# Mutating a minibinder against an ATP-dependent RNA helicase

The target is an ATP-dependent RNA helicase from Gammaproteobacteria.

Target sequence: MRPARQPLLPLAAEMATLCIDGGKKAKMRPGDILGALTGDIGLDGADIGKINVHPMHVYVAVRQAVAQKACKQLQNGKIKGKSCRVRLLK

Starting binder: SMSARDQRHFRRLLRRVFQKSGYDGGEISEDELRELRADVREGIRLMRRAGISERDIRRLLAALERVSSRRSAFDVARIFEELGRRAAQ

The two are predicted to dock like this:
């Protein structure tokens, strides 16, 4: 569980992982995820880390401080025009 | 600073610019590169209207000239995002 919520940003790159259903089979590319998180949702690109696209899922590292917002807003948004199941992993 | 209309326009451009990028050295197609250049140039028009300095615009254009992969497109996207944020205040 993440203890530091008040500092400007966590010192360590404390990252959470999002799991997005879809992946290569849904023709998702890292850029599609980046565009949704930045332009559509408004996250700072600096808070978005590695994006790994698998056949049926995409894993996205985001800073802990924005993980809940990213998860909630991705769940309520669309990627490639389709709603996607999104889970925040520990 | 950008008007509300210009901010909405810029966010659409920002989505498209990041969409053409990635963290690895994957290939960017000629069509994608052409679109990236057009989108960045449109963003520059908005940035100039908002008072972004020519020095900063030149930095963005220099990065754009060097794009050869999705990774170098990501570098452009980050500069584009930074300047857009300044333009919005």
């Amino acid at each position: 569980m993440r203890p530091a919520r008040q500092p400007l940003l966590p010192l360590a790159a404390e990252m959470a992982t999002l799991c997005i259903d879809g992946g290569k089979k849904a023709k998702m590319r890292p850029g599609d995820i980046l565009g949704a998180l930045t332009g559509d949702i408004g996250l700072d690109g600096a808070d978005i880390g590695k994006i790994n696209v698998h056949p049926m899922h995409v894993y996205v590292a985001v800073r802990q401080a924005v993980a809940q917002k990213a998860c909630k807003q991705l769940q309520n948004g669309k990627i490639k025009g389709k709603s996607c199941r999104v889970r925040l992993l520990k | 600073s950008m008007s509300a209309r210009d901010q909405r326009h810029f966010r659409r451009l920002l989505r498209r610019v990041f969409q053409k990028s990635g963290y690895d050295g994957g290939e960017i197609s000629e069509d994608e590169l052409r679109e990236l250049r057009a989108d960045v140039r449109e963003g520059i028009r908005l940035m100039r209207r908002a008072g972004i300095s020519e020095r900063d615009i030149r930095r963005l254009l220099a990065a754009l000239e060097r794009v050869s992969s999705r990774r170098s497109a990501f570098d452009v996207a980050r500069i584009f995002e930074e300047l857009g944020r300044r333009a919005a205040q």

Every structure and binding effect here is predicted by computer, not measured.

## Round 1: F18->Y and F74->Y

Q: What do F18->Y and F74->Y do to the binder's predicted affinity?

A: They raise it sharply, and this variant becomes the template for further mutations.

Like the phenylalanines they replace, Y18 in the binder's helix 1 rests against target L34 and T38, and Y74 in helix 4 against L34. Elsewhere, binder S21 gains a backbone hydrogen bond with target G31, while binder Y23 leaves L34. These small shifts don't clearly explain so large a gain.

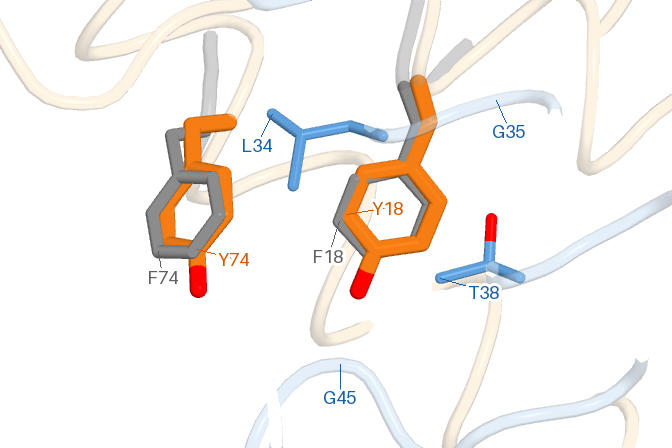
F18->Y and F74->Y near target L34 and T38, with old side chains gray, new ones orange and target residues blue. In every panel, a dashed line is a polar contact in that particular model; the text follows the consensus of the predictions, so the two can differ.

## Round 2: E81->R

Q: What does E81->R do to the interaction?

A: It greatly loosens the modelled interaction, so the template keeps E81.

Binder E81, in helix 4, sits beside the similarly negative target D44, which makes arginine look attractive. But E81 also hydrogen-bonds to the backbone of target G45. The variant cannot be placed reliably on the target, perhaps because a long, positive side chain cannot preserve that bond.

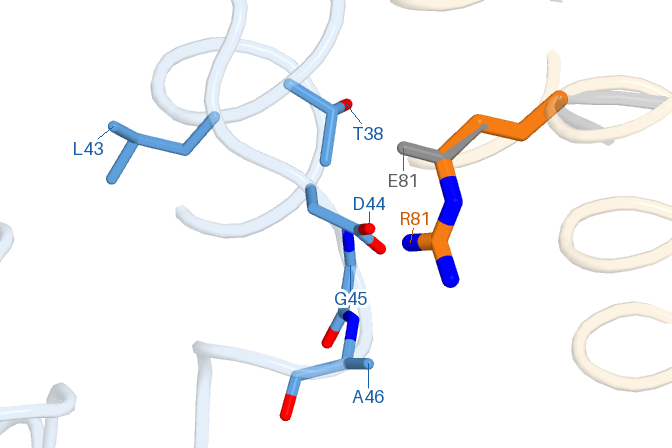
E81->R, overlaid on the template's pose, near target D44 and G45.

## Round 3: Q19->A and R70->Q

Q: Would you expect Q19->A and R70->Q to help the binder engage?

A: No, they are predicted to hinder it badly, and neither is kept.

Binder Q19, in helix 1, touches target G31 and hydrogen-bonds to D32, a bond alanine's side chain cannot make. Replacing R70 in helix 4 should ease repulsion from target R29, yet no convincing complex forms. Losing Q19 is a plausible cause, though the pair hides individual effects.

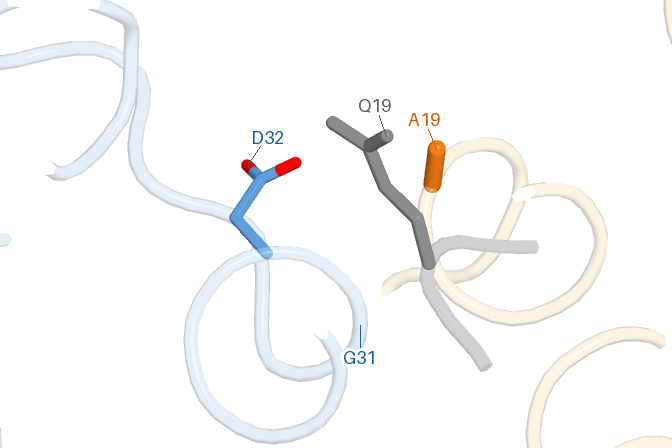
Q19->A beside target G31 and D32.

## Round 4: Y18->F

Q: Would Y18->F disrupt binding?

A: No, predicted binding looks undisturbed. The template retains Y18.

Either ring lies against L34 and T38 on the target's helix, so the hydroxyl seems dispensable here. This variant differs from the start only by Y74, which suggests that F74->Y is enough for the first round's gain.

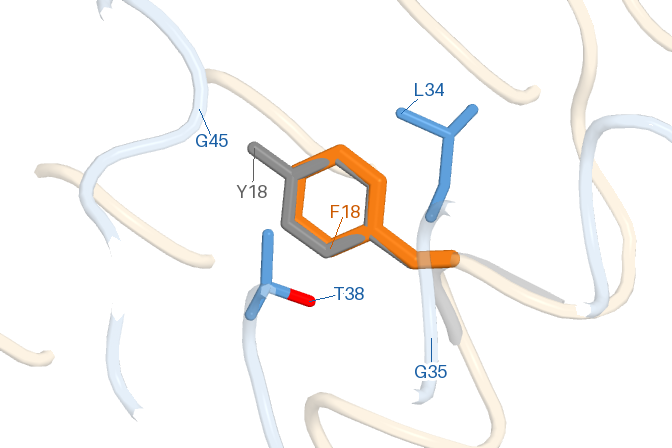
Y18->F beside target L34 and T38.

## Round 5: R15->L and Y23->Q

Q: If R15->L and Y23->Q were the only differences from the template, would binding remain the same?

A: No, computed binding falls steeply, and both are dropped.

Binder R15, in helix 1, lies over target G35 and forms a salt bridge with D40. The binder's loop residue Y23 touches target G49 and hydrogen-bonds to the I48 backbone. Leucine cannot form the bridge, and glutamine lacks the ring, but without a dependable pose the cause stays uncertain.

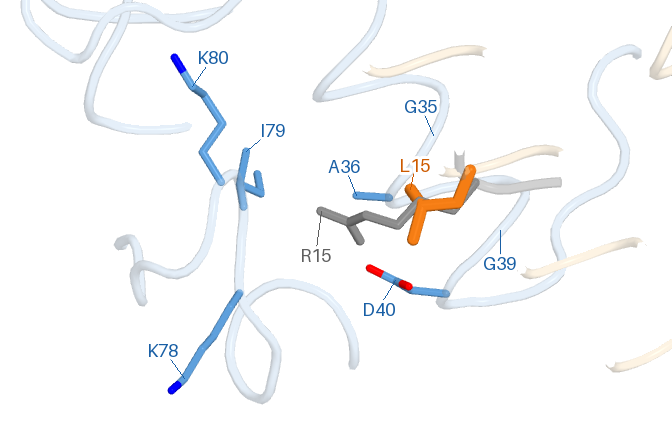
R15->L near target G35 and D40.

## Round 6: R70->Y and R78->M

Q: Does the variant with R70->Y and R78->M hold the target more tightly?

A: Seemingly not; its predicted grip is far looser, and the template stands.

Both arginines sit in the binder's helix 4, R70 near target R29 and R78 against target A46. Those modest contacts don't explain the large loss, and the variant yields no trustworthy structure to inspect.

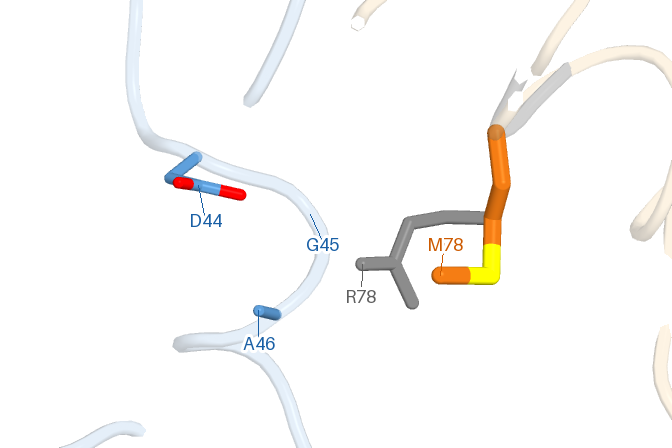
R78->M, overlaid on the template's pose, near target D44, G45 and A46.

## Round 7: R15->L and E81->R

Q: What do R15->L and E81->R do to affinity?

A: They lower predicted affinity drastically, so neither carries forward.

The pair removes the side chains that reach target D40 and the G45 backbone, and the binder's placement becomes uncertain. E81->R is already damaging alone, so this says little about leucine.

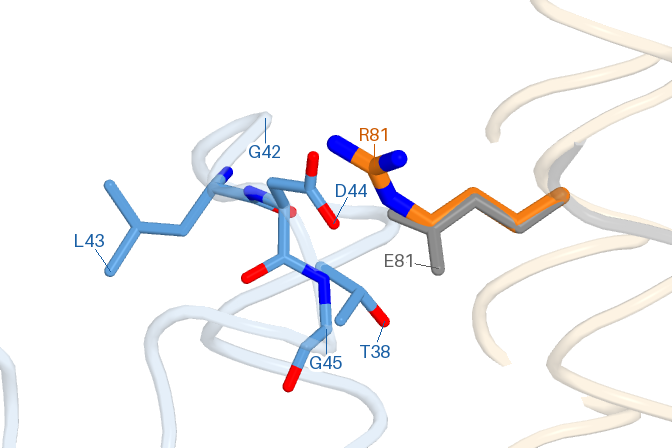
E81->R, overlaid on the template's pose, near target L43, D44 and G45.

## Round 8: R15->Y and S21->L

Q: How do R15->Y and S21->L affect the interaction?

A: They are predicted to loosen it severely, and the template is unchanged.

Tyrosine offers no positive charge to target D40. Binder S21, in a loop, bonds backbone to backbone with target G31, an approach that bulky leucine might obstruct. With no clear bound arrangement, both explanations are tentative.

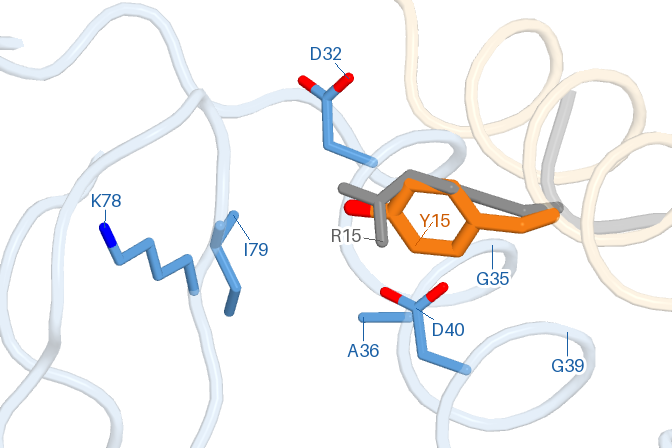
R15->Y, overlaid on the template's pose, near target G35 and D40.

## Round 9: Y74->F and E81->Q

Q: Should Y74->F and E81->Q help the binder engage the target?

A: Yes, they are predicted to help, and both enter the template.

Binder F74 still meets target L34. Q81 keeps the contact with target D44 and the hydrogen bond to the G45 backbone, and adds one to the L43 backbone. A neutral amide plausibly suits this loop, since it avoids repelling D44 and can both donate and accept hydrogen bonds. Binder Y18 and Y23 also pick up target G45 and K50, respectively, while S21 loses its bond to G31. Neither mutation can take sole credit.

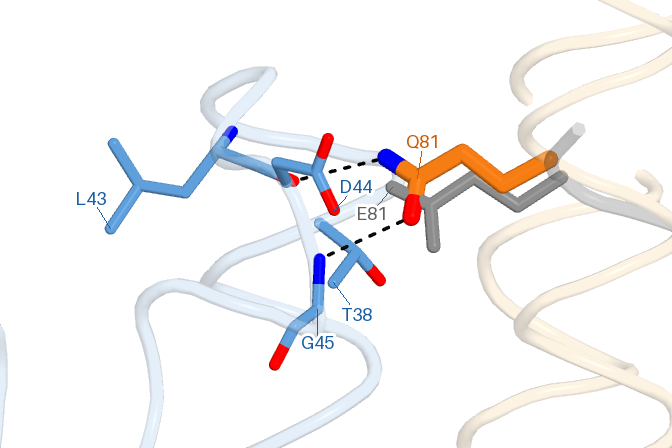
E81->Q beside target L43, D44 and G45.

## Round 10: R15->L

Q: Would R15->L alone disrupt binding?

A: Yes, modelled binding is heavily disrupted, so R15 stays.

Leucine still touches target G35 but loses the salt bridge and packing with D40. Binder Q19 also loses its hydrogen bond to target D32, and binder Y23 its contact with K50. This single mutation suggests that hydrophobic contact cannot replace arginine's reach and charge.

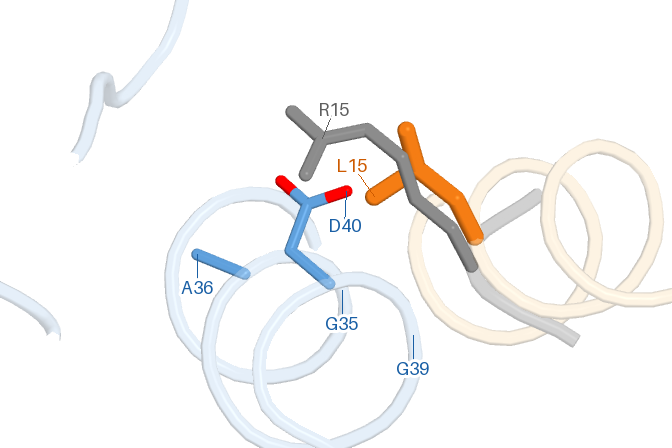
R15->L beside target G35, G39 and D40.

## Round 11: R11->Q and Q81->S

Q: With only R11->Q and Q81->S changed, would binding remain the same?

A: No, it is predicted to decrease greatly, and both are discarded.

Binder R11, in helix 1, only grazes target G39, whereas Q81 bonds to the backbone of target L43 and G45. Serine may be too short to do likewise, but the variant has no reliable pose, and a role for R11 can't be excluded.

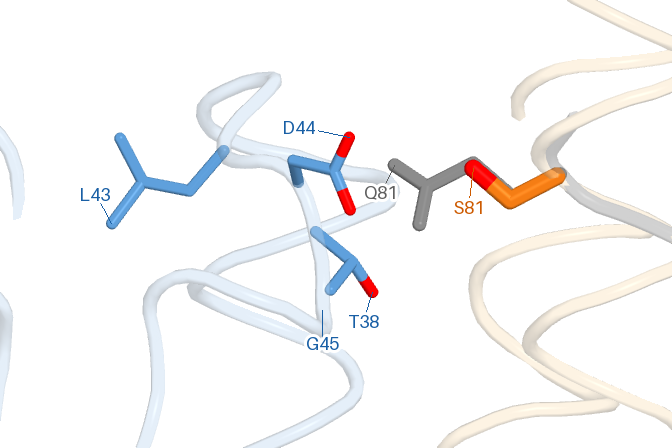
Q81->S, overlaid on the template's pose, near target L43, D44 and G45.

## Round 12: Y23->D

Q: Does the Y23->D variant hold on more tightly?

A: Seemingly yes; its computed grip improves, and D23 joins the template.

Tyrosine in this binder loop leans on target G49 and K50. Aspartate instead forms a salt bridge with K50, nestles against I51 and hydrogen-bonds to its backbone. A short acid appears to match this target strand better than a large ring does. Binder R78 also gains a salt bridge with target D44, which may contribute.

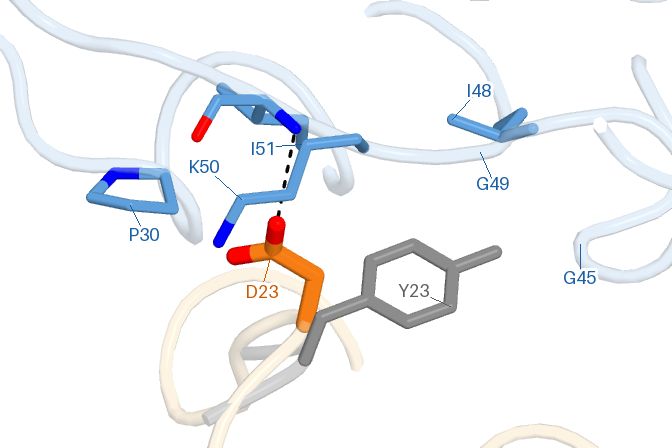
Y23->D beside target G49, K50 and I51.

## Round 13: R15->K and S21->F

Q: What happens to affinity with R15->K and S21->F?

A: Predicted affinity plunges, and the template stays as it is.

Lysine keeps the charge facing target D40 but lacks arginine's flat, hydrogen-bond-rich tip. Binder S21 only brushes target P30, G31 and L34, yet phenylalanine might crowd them. Either change could explain why no credible complex emerges.

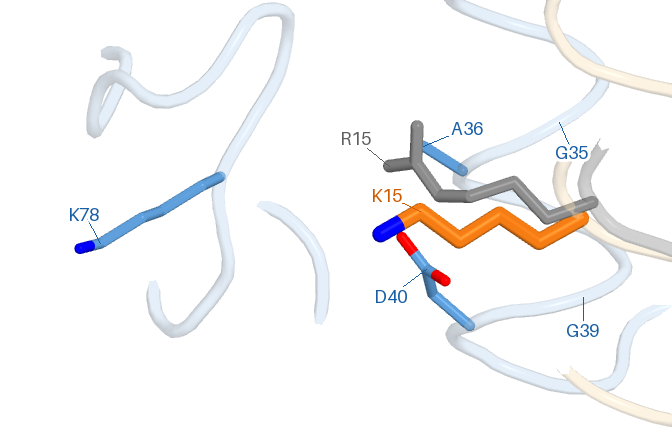
R15->K, overlaid on the template's pose, near target G35 and D40.

## Round 14: R15->Y and Q81->K

Q: What do R15->Y and Q81->K do to the interaction?

A: The computed interaction becomes far looser, so neither is adopted.

Tyrosine gives up the salt bridge to target D40. Lysine could in principle pair with target D44, but cannot accept a backbone hydrogen bond as glutamine can. The pose is unresolved, though the outcome fits earlier losses at both positions.

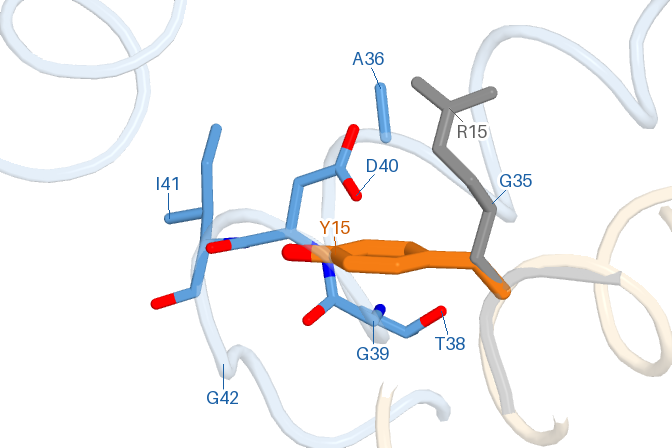
R15->Y, overlaid on the template's pose, near target G35, G39 and D40.

## Round 15: E32->N and R78->M

Q: Would you expect E32->N and R78->M to aid engagement?

A: No, they are expected to hinder it, and the template keeps E32 and R78.

Binder E32, in helix 2, forms a salt bridge with target R29, while asparagine finds no lasting partner. M78 still covers target G45 and A46 but loses the bridge to D44. The lost charge pairs probably outweigh a new hydrogen bond from binder Y18 to the G45 backbone and the separation of binder R70 from R29.

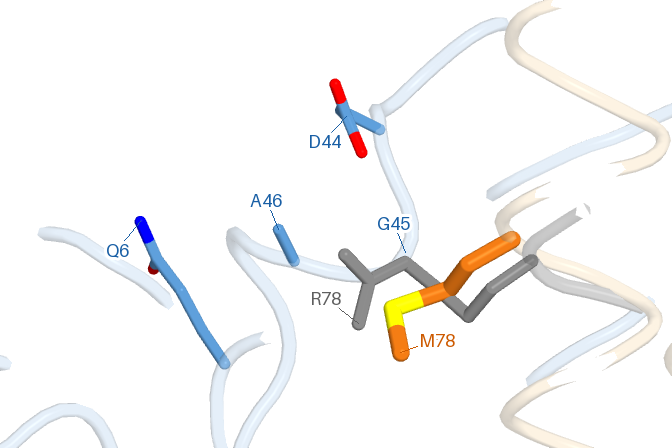
R78->M beside target D44, G45 and A46.

## Round 16: Y18->K and R70->E

Q: Would Y18->K and R70->E disrupt binding?

A: Yes, predicted binding suffers greatly, and neither is retained.

Glutamate at binder position 70 might attract target R29, but lysine replaces the ring covering target L34, T38 and G45. Burying a charge there is a likely cost, although the variant's uncertain placement and paired mutations leave this unconfirmed.

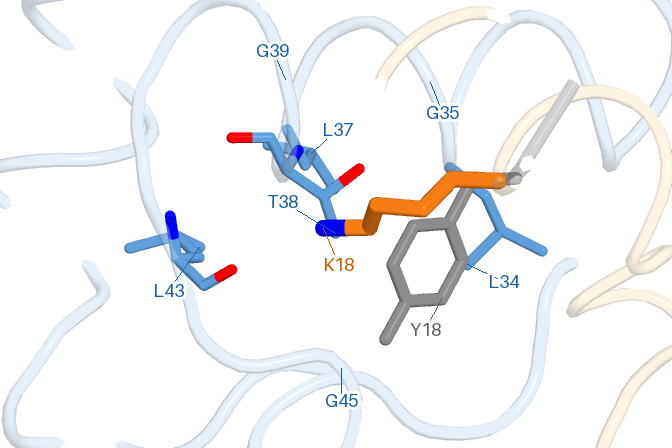
Y18->K, overlaid on the template's pose, near target L34, T38 and G45.

## The resulting design

The best design is the round 12 variant, which carries F18->Y, Y23->D and E81->Q. It is predicted to bind far better than the start, with a confidently modelled interface.

Final sequence: SMSARDQRHFRRLLRRVYQKSGDDGGEISEDELRELRADVREGIRLMRRAGISERDIRRLLAALERVSSRRSAFDVARIFQELGRRAAQ

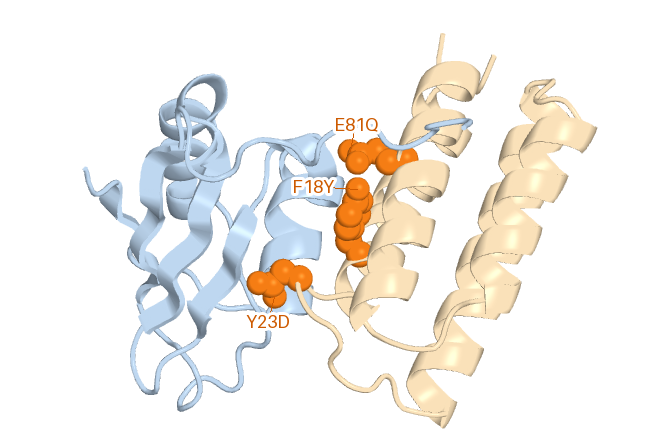
The final complex, with the target pale blue, the binder pale orange and side chains that differ from the start as orange spheres.

## What this target wants from a binder

Along the target's helix, the predictions favor arginine at binder position 15 to pair with D40, and aromatic rings at 18 and 74 to cover L34 and its surroundings. Phenylalanine and tyrosine each appear at both ring positions in favorable designs. Binder L14 meets target G39, and Q19 bonds to D32, though neither is tested alone.

Around that core, they favor aspartate at binder position 23 for target K50 and the I51 backbone, and neutral glutamine at 81 for the backbone of target L43 and G45. The best design also keeps binder E32 opposite target R29, and R78 and R85 opposite D44.

The clearest things to avoid are leucine at 15 and arginine at 81. Paired mutations also caution against other replacements for R15, bulk at 21, lysine at 18, alanine at 19, methionine at 78, and serine or lysine at 81. Before reversing a charge to relieve repulsion, check which backbone hydrogen bonds that side chain already makes.